Engineer: This site mixes greasy side chains, charges and exposed strand backbone, so a binder must cover the first while pairing with the rest. The target is stage V sporulation protein G from Hydrogenoanaerobacterium: MNIKVYSMHLCSSPLVKAIAAITINGKFAVNSIKVVQLDERLIVQMPSIENKQGIHHDLIHPVNEETRKQLEEVILTEYKNKTSGGKQNEQL

The starting nanobody, numbered sequentially rather than by an antibody scheme, is: QVQLQESGGGLVQAGGSLRLSCVASGRIYDGDVMVWFRQAPGKERKFVAAIFYDRLFYAESVKGRFTISRDNAKNTVHLQMNSLKPEDTAVYYCHSLPASSLGEYWGKGTQVTVSS

Analyst: All structures and outcomes here are computed predictions, untested by experiment. Every mutation is in the binder, and each design is compared with the working design, the best so far.

Engineer: What does tyrosine in place of Phe52, in CDR2, do?

Analyst: Phe52 lies against target Ile43 and Gln45. The mutation is predicted to be harmless but no improvement, so it is set aside. Tyrosine keeps that packing and hydrogen-bonds to the backbone of target Val44 and Met46, perhaps only repaying the cost of shedding water.

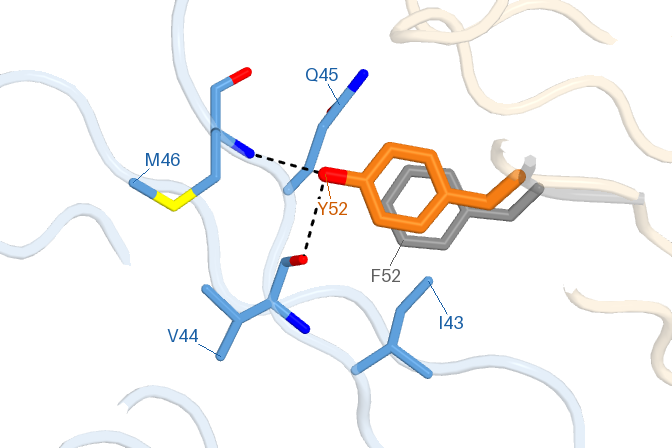
Tyrosine in place of Phe52 near target Ile43, Val44, Gln45 and Met46, with the old side chain gray, the new orange and the target blue. Dashes in these pictures mark polar contacts in a single prediction; the text counts only contacts that most of the models share.

Engineer: And isoleucine in place of Leu97 with glycine in place of Pro98, in CDR3?

Analyst: Leu97 rests on target Val16 and Val36 and bonds through its backbone to Gln45; Pro98's backbone bonds to target Lys34. This design scores far below the working design. Both bonds survive, but isoleucine shifts onto target Leu15, and glycine may loosen the loop.

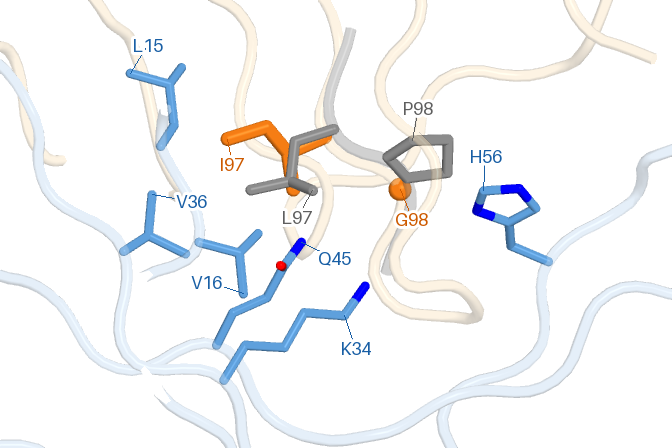
Isoleucine at 97 and glycine at 98, with target Leu15, Val16, Lys34 and Val36.

Engineer: What about histidine in place of Arg55 and asparagine in place of Glu104?

Analyst: Arg55 forms a salt bridge with target Glu72, near the like-charged Arg68. Glu104 hydrogen-bonds to target Ser13 and the backbone of Leu15 and Val16. The pair is predicted to be harmful. Both sets of bonds vanish, and either loss could be responsible.

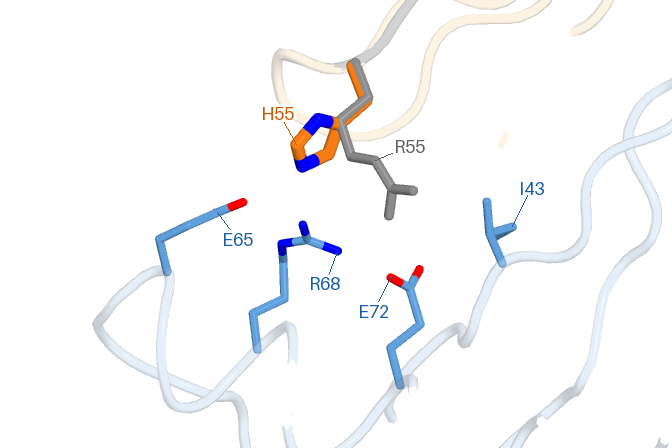
Histidine in place of Arg55, with target Arg68 and Glu72.

Engineer: Isoleucine in place of Leu102, which only grazes target Ile19 and Lys34?

Analyst: That scores above the working design and replaces it. Isoleucine merely brushes target Lys34, while binder Leu97 gains packing on target Gln45. The branched side chain may settle CDR3 indirectly.

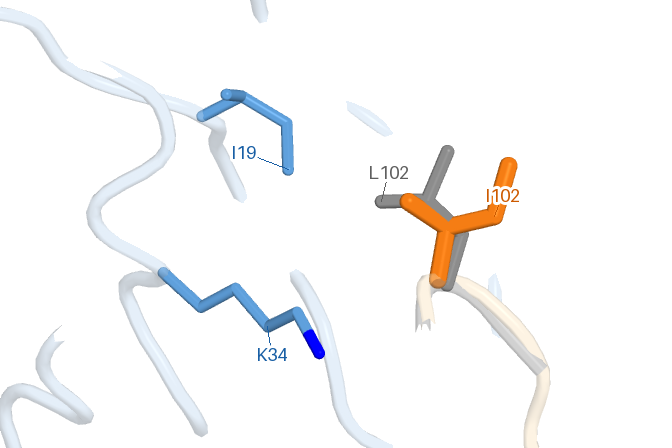
Isoleucine in place of Leu102, with target Ile19 and Lys34.

Engineer: How about glycine in place of Ala99 and leucine in place of Ser101?

Analyst: Ala99 touches target Gln45 and bonds through its backbone to Ser48; Ser101's backbone bonds to target Lys34. The combination is predicted to be severely damaging. Position 99 loses its packing and 101 its bond, suggesting a disturbed loop.

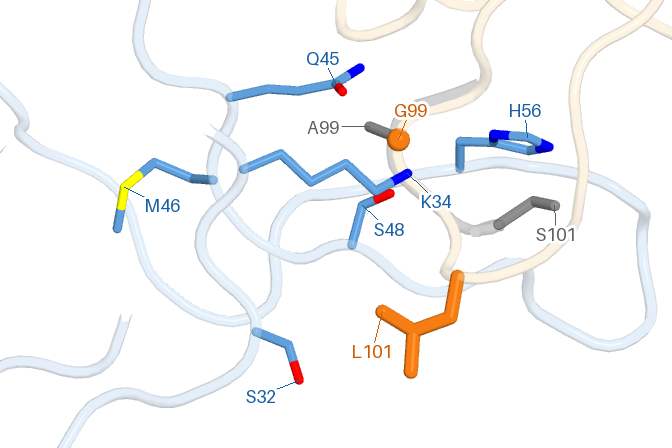
Glycine at 99 and leucine at 101, with target Lys34, Gln45 and Ser48.

Engineer: Suppose we put serine in place of both Tyr29 and Gly31, in CDR1, with tyrosine in place of Phe52?

Analyst: Tyr29 packs against target His56 and bonds to its backbone, Gly31's backbone bonds to target Gln45, and Phe52 covers target Ile43 and Gln45. The result scores below the working design. Positions 31 and 52 keep their contacts, but Ser29 hardly reaches the histidine, making the missing ring the likely cause.

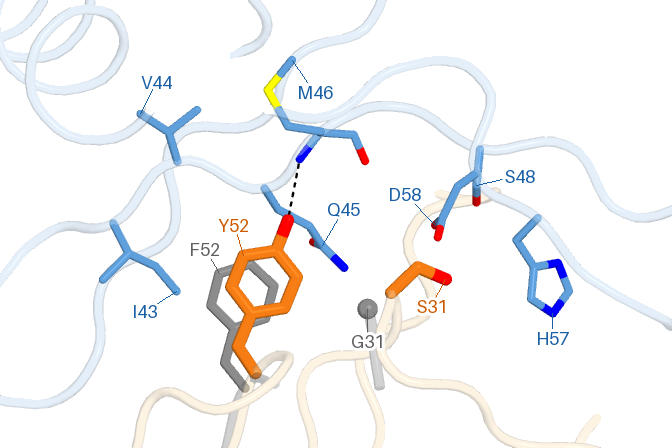
Serine at 31 and tyrosine at 52, with target Ile43, Gln45 and Met46.

Engineer: And just serine in place of Gly31 and tyrosine in place of Phe52, both beside target Gln45?

Analyst: These are predicted to be tolerated, without gain, and are not kept. They add hydrogen bonds to target His56 and the Met46 backbone, while some packing elsewhere slips. The comparison points to losing Tyr29 as the previous design's problem.

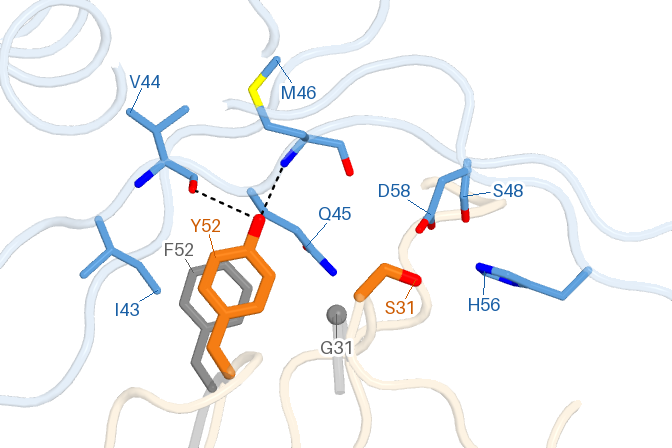
Serine at 31 and tyrosine at 52, with target Gln45, Met46 and His56.

Engineer: What of leucine in place of both Tyr58 and Ala99, and tryptophan in place of Ile102?

Analyst: Tyr58 and Ile102 skim target Asp39 and Lys34 respectively, and Ala99 meets target Gln45 and Ser48. This scores far below the working design. Leu99 and Trp102 make more contact, yet hydrogen bonds to target Ser48 and Asp58 disappear. The bulk may be displacing polar partners.

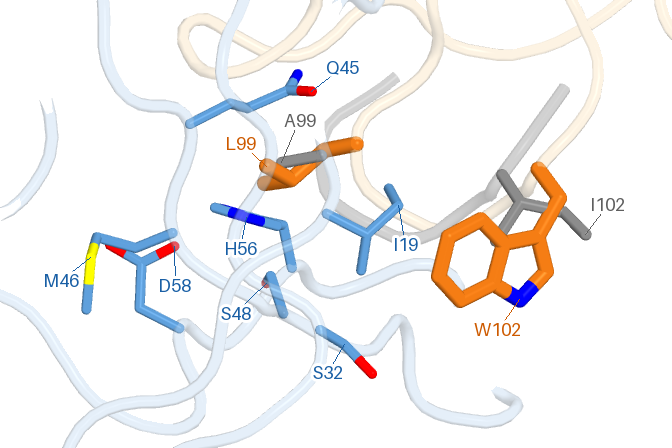
Leucine at 99 and tryptophan at 102, with target Ile19, Ser32, Gln45 and Ser48.

Engineer: Phenylalanine in place of Tyr29, isoleucine in place of Val33 and histidine in place of Phe52?

Analyst: The originals sit on target His56, Leu38, and Ile43 with Gln45, respectively. Together the mutations are predicted to be harmful. Ile33 packs more widely, but Phe29 lacks the bond to the target backbone and His52 leaves target Gln45. Those losses may outweigh the gain.

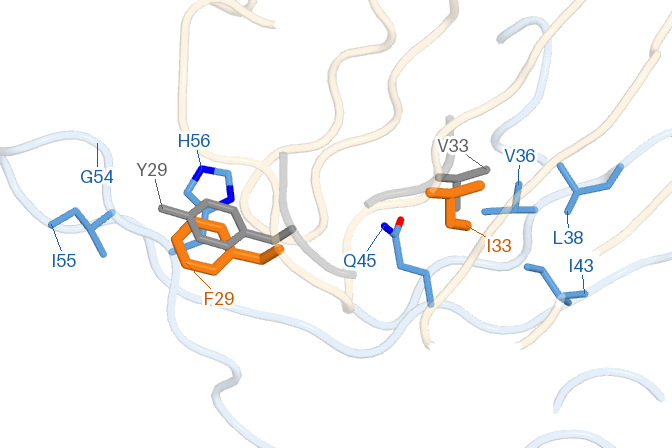
Phenylalanine at 29 and isoleucine at 33, with target Leu38, Ile43 and His56.

Engineer: What about serine in place of Gly31, arginine in place of Tyr53 and threonine in place of Ser101?

Analyst: Gly31 and Ser101 make backbone bonds to target Gln45 and Lys34, and Tyr53 hydrogen-bonds to target Asp58. The trio is predicted to be advantageous and joins the working design. Both backbone bonds persist, Ser31 adds a bond to target His56, and Arg53 forms a salt bridge with target Asp58. Charge pairing is a plausible reason, though no mutation is isolated.

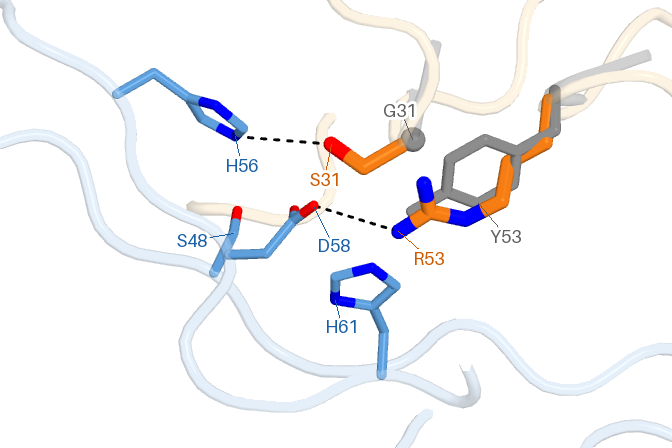
Serine at 31 and arginine at 53, with target His56 and Asp58.

Engineer: And serine in place of each of Tyr29, Phe57 and Ala99?

Analyst: Tyr29 covers target His56, Phe57 spans target Leu38, Arg41 and Ile43, and Ala99 touches target Gln45. The design scores far below the working design. No reliable bound arrangement emerges, so new contacts are unknown; removing two rings probably sacrifices too much packing.

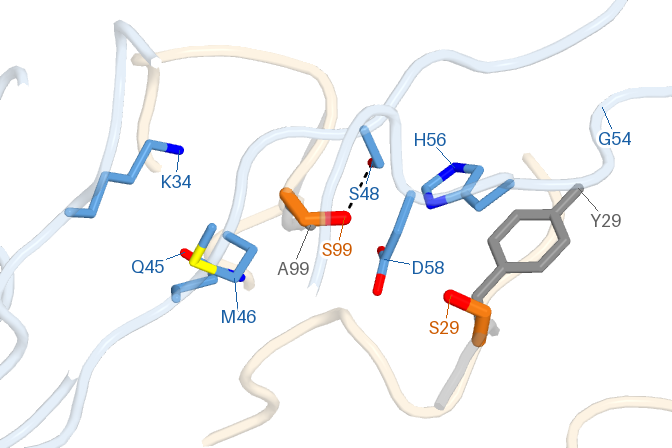
Serine at 29 and 99, with target Gln45, Ser48 and His56.

Engineer: Histidine in place of Asp32, which has only glancing contact with target Gln45?

Analyst: It is predicted to be strongly damaging. Histidine touches just as little, so the contacts do not explain the drop.

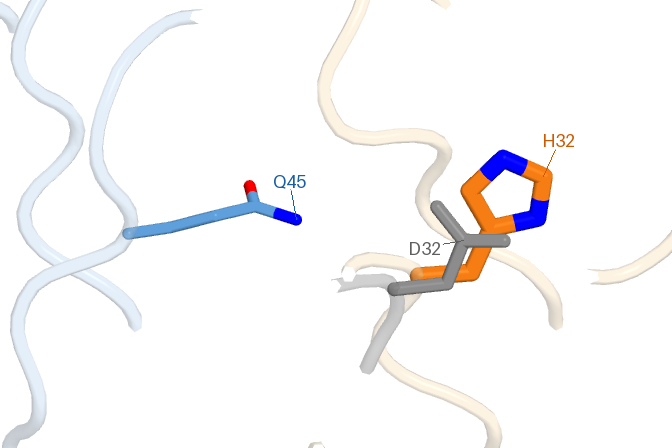
Histidine in place of Asp32, with target Gln45.

Engineer: How do arginine in place of Tyr29, leucine in place of Phe52 and tryptophan in place of Tyr58 fare?

Analyst: Tyr29 rests on target His56, Phe52 covers target Ile43 through Gln45, and Tyr58 grazes target Asp39. They score below the working design. Arg29 still reaches the histidine and bonds to the target Gly54 backbone, but Leu52 scarcely makes contact and Trp58 makes none that lasts. Thinner packing at 52 may contribute.

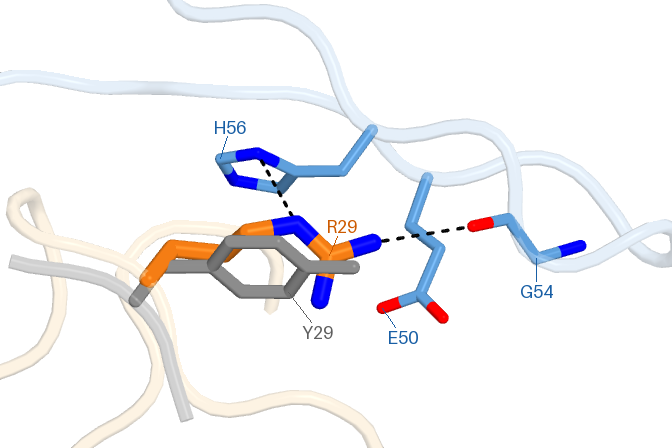
Arginine in place of Tyr29, with target Gly54 and His56.

Engineer: Isoleucine in place of Arg55, with serine in place of Ala99?

Analyst: Arg55 pairs with target Glu72, and Ala99 leans on target Gln45. The predicted effect is harmful. Ser99 adds bonds to target Ser48, but Ile55 loses contact and binder Arg53 leaves target Asp58. Two broken salt bridges probably cost more than serine returns.

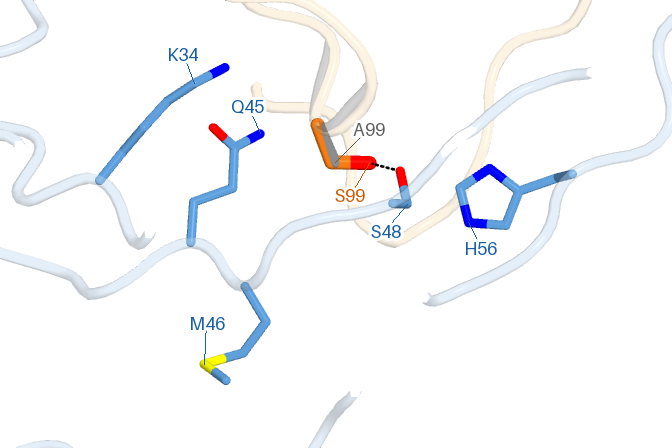
Serine in place of Ala99, with target Gln45 and Ser48.

Engineer: What does serine in place of Tyr29 do alone, given that ring's contact with target His56?

Analyst: It scores below the working design. Serine hardly meets the histidine, and binder Ser31 also loses its bond there. New contacts from binder Arg27 apparently cannot replace the ring.

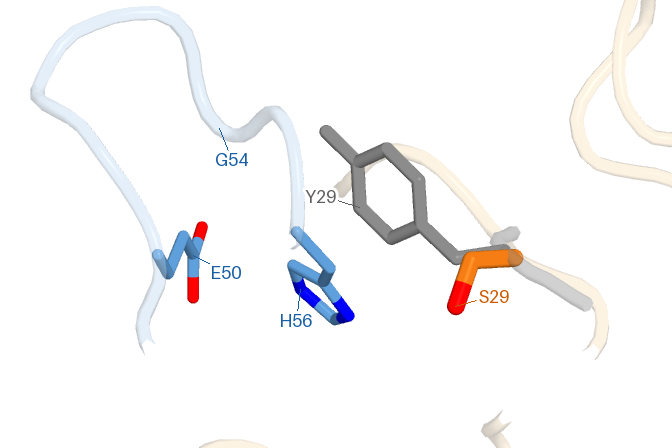
Serine in place of Tyr29, with target Gly54 and His56.

Engineer: And tyrosine in place of Phe52 with serine in place of Gly103?

Analyst: Phe52 covers target Ile43 through Gln45, while Gly103 has no lasting partner. The pair is predicted to be helpful and is carried forward. Tyr52 bonds to the target Met46 backbone, and Ser103 stays out of contact. Tyrosine made no difference earlier, so serine may stiffen CDR3, or the changed surroundings may now suit tyrosine.

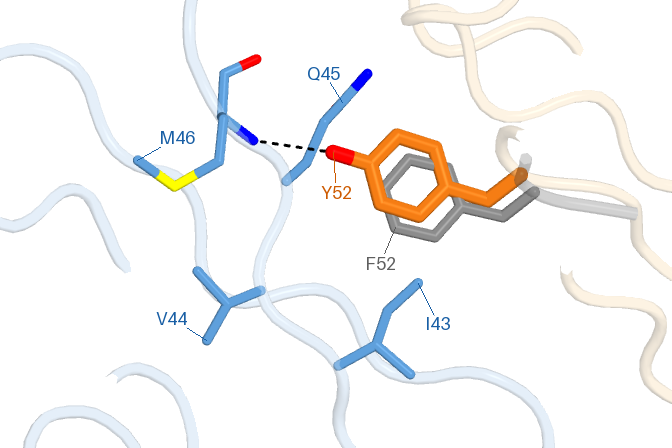
Tyrosine in place of Phe52, with target Ile43, Gln45 and Met46.

Engineer: Valine in place of Leu97, which now contacts target Leu15, Val36 and Gln45?

Analyst: It scores level with the working design and is not adopted. Valine loses target Val36 but keeps Leu15 and the backbone bond to Gln45, which seem sufficient.

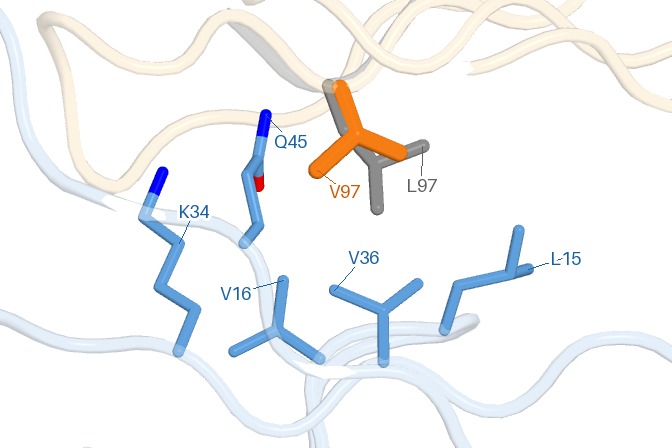
Valine in place of Leu97, with target Leu15, Val36 and Gln45.

Engineer: Which design is best overall?

Analyst: The one carrying Ser31, Tyr52, Arg53, Thr101, Ile102 and Ser103. It scores far above the start, with a confidently modelled interface: QVQLQESGGGLVQAGGSLRLSCVASGRIYDSDVMVWFRQAPGKERKFVAAIYRDRLFYAESVKGRFTISRDNAKNTVHLQMNSLKPEDTAVYYCHSLPASTISEYWGKGTQVTVSS

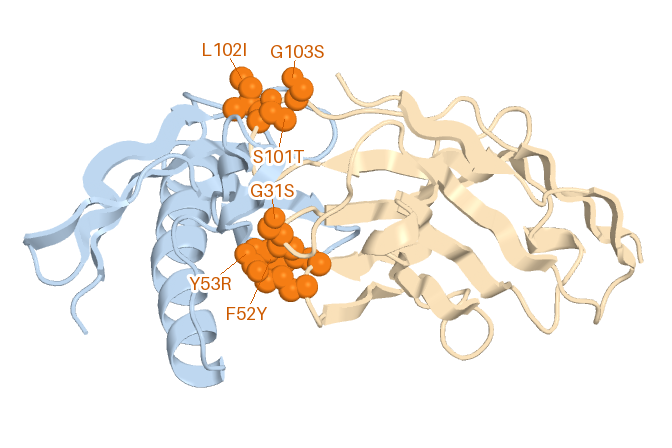
The final complex, with the target pale blue, the binder pale orange and the mutated side chains as orange spheres.

Engineer: So what does this target want from a binder?

Analyst: The predictions favor rings at binder position 29 against target His56, at 52 over target Ile43 and Gln45, and probably at 57, beside framework Phe47 on target Leu38. They favor arginines at 53 and 55 facing target Asp58 and Glu72, and Glu104 bonding to the target's Leu15 and Val16 backbone, though these were only changed in combinations.

CDR3 appears to need its backbone bonds to target Lys34 and Gln45, with leucine or valine at 97 and isoleucine at 102. Keep Asp32, despite its slight contact. Avoid serine at 29, and be wary of glycine at 98 or 99 and added bulk at 99, 101 or 102, which appeared only in combinations that scored far lower.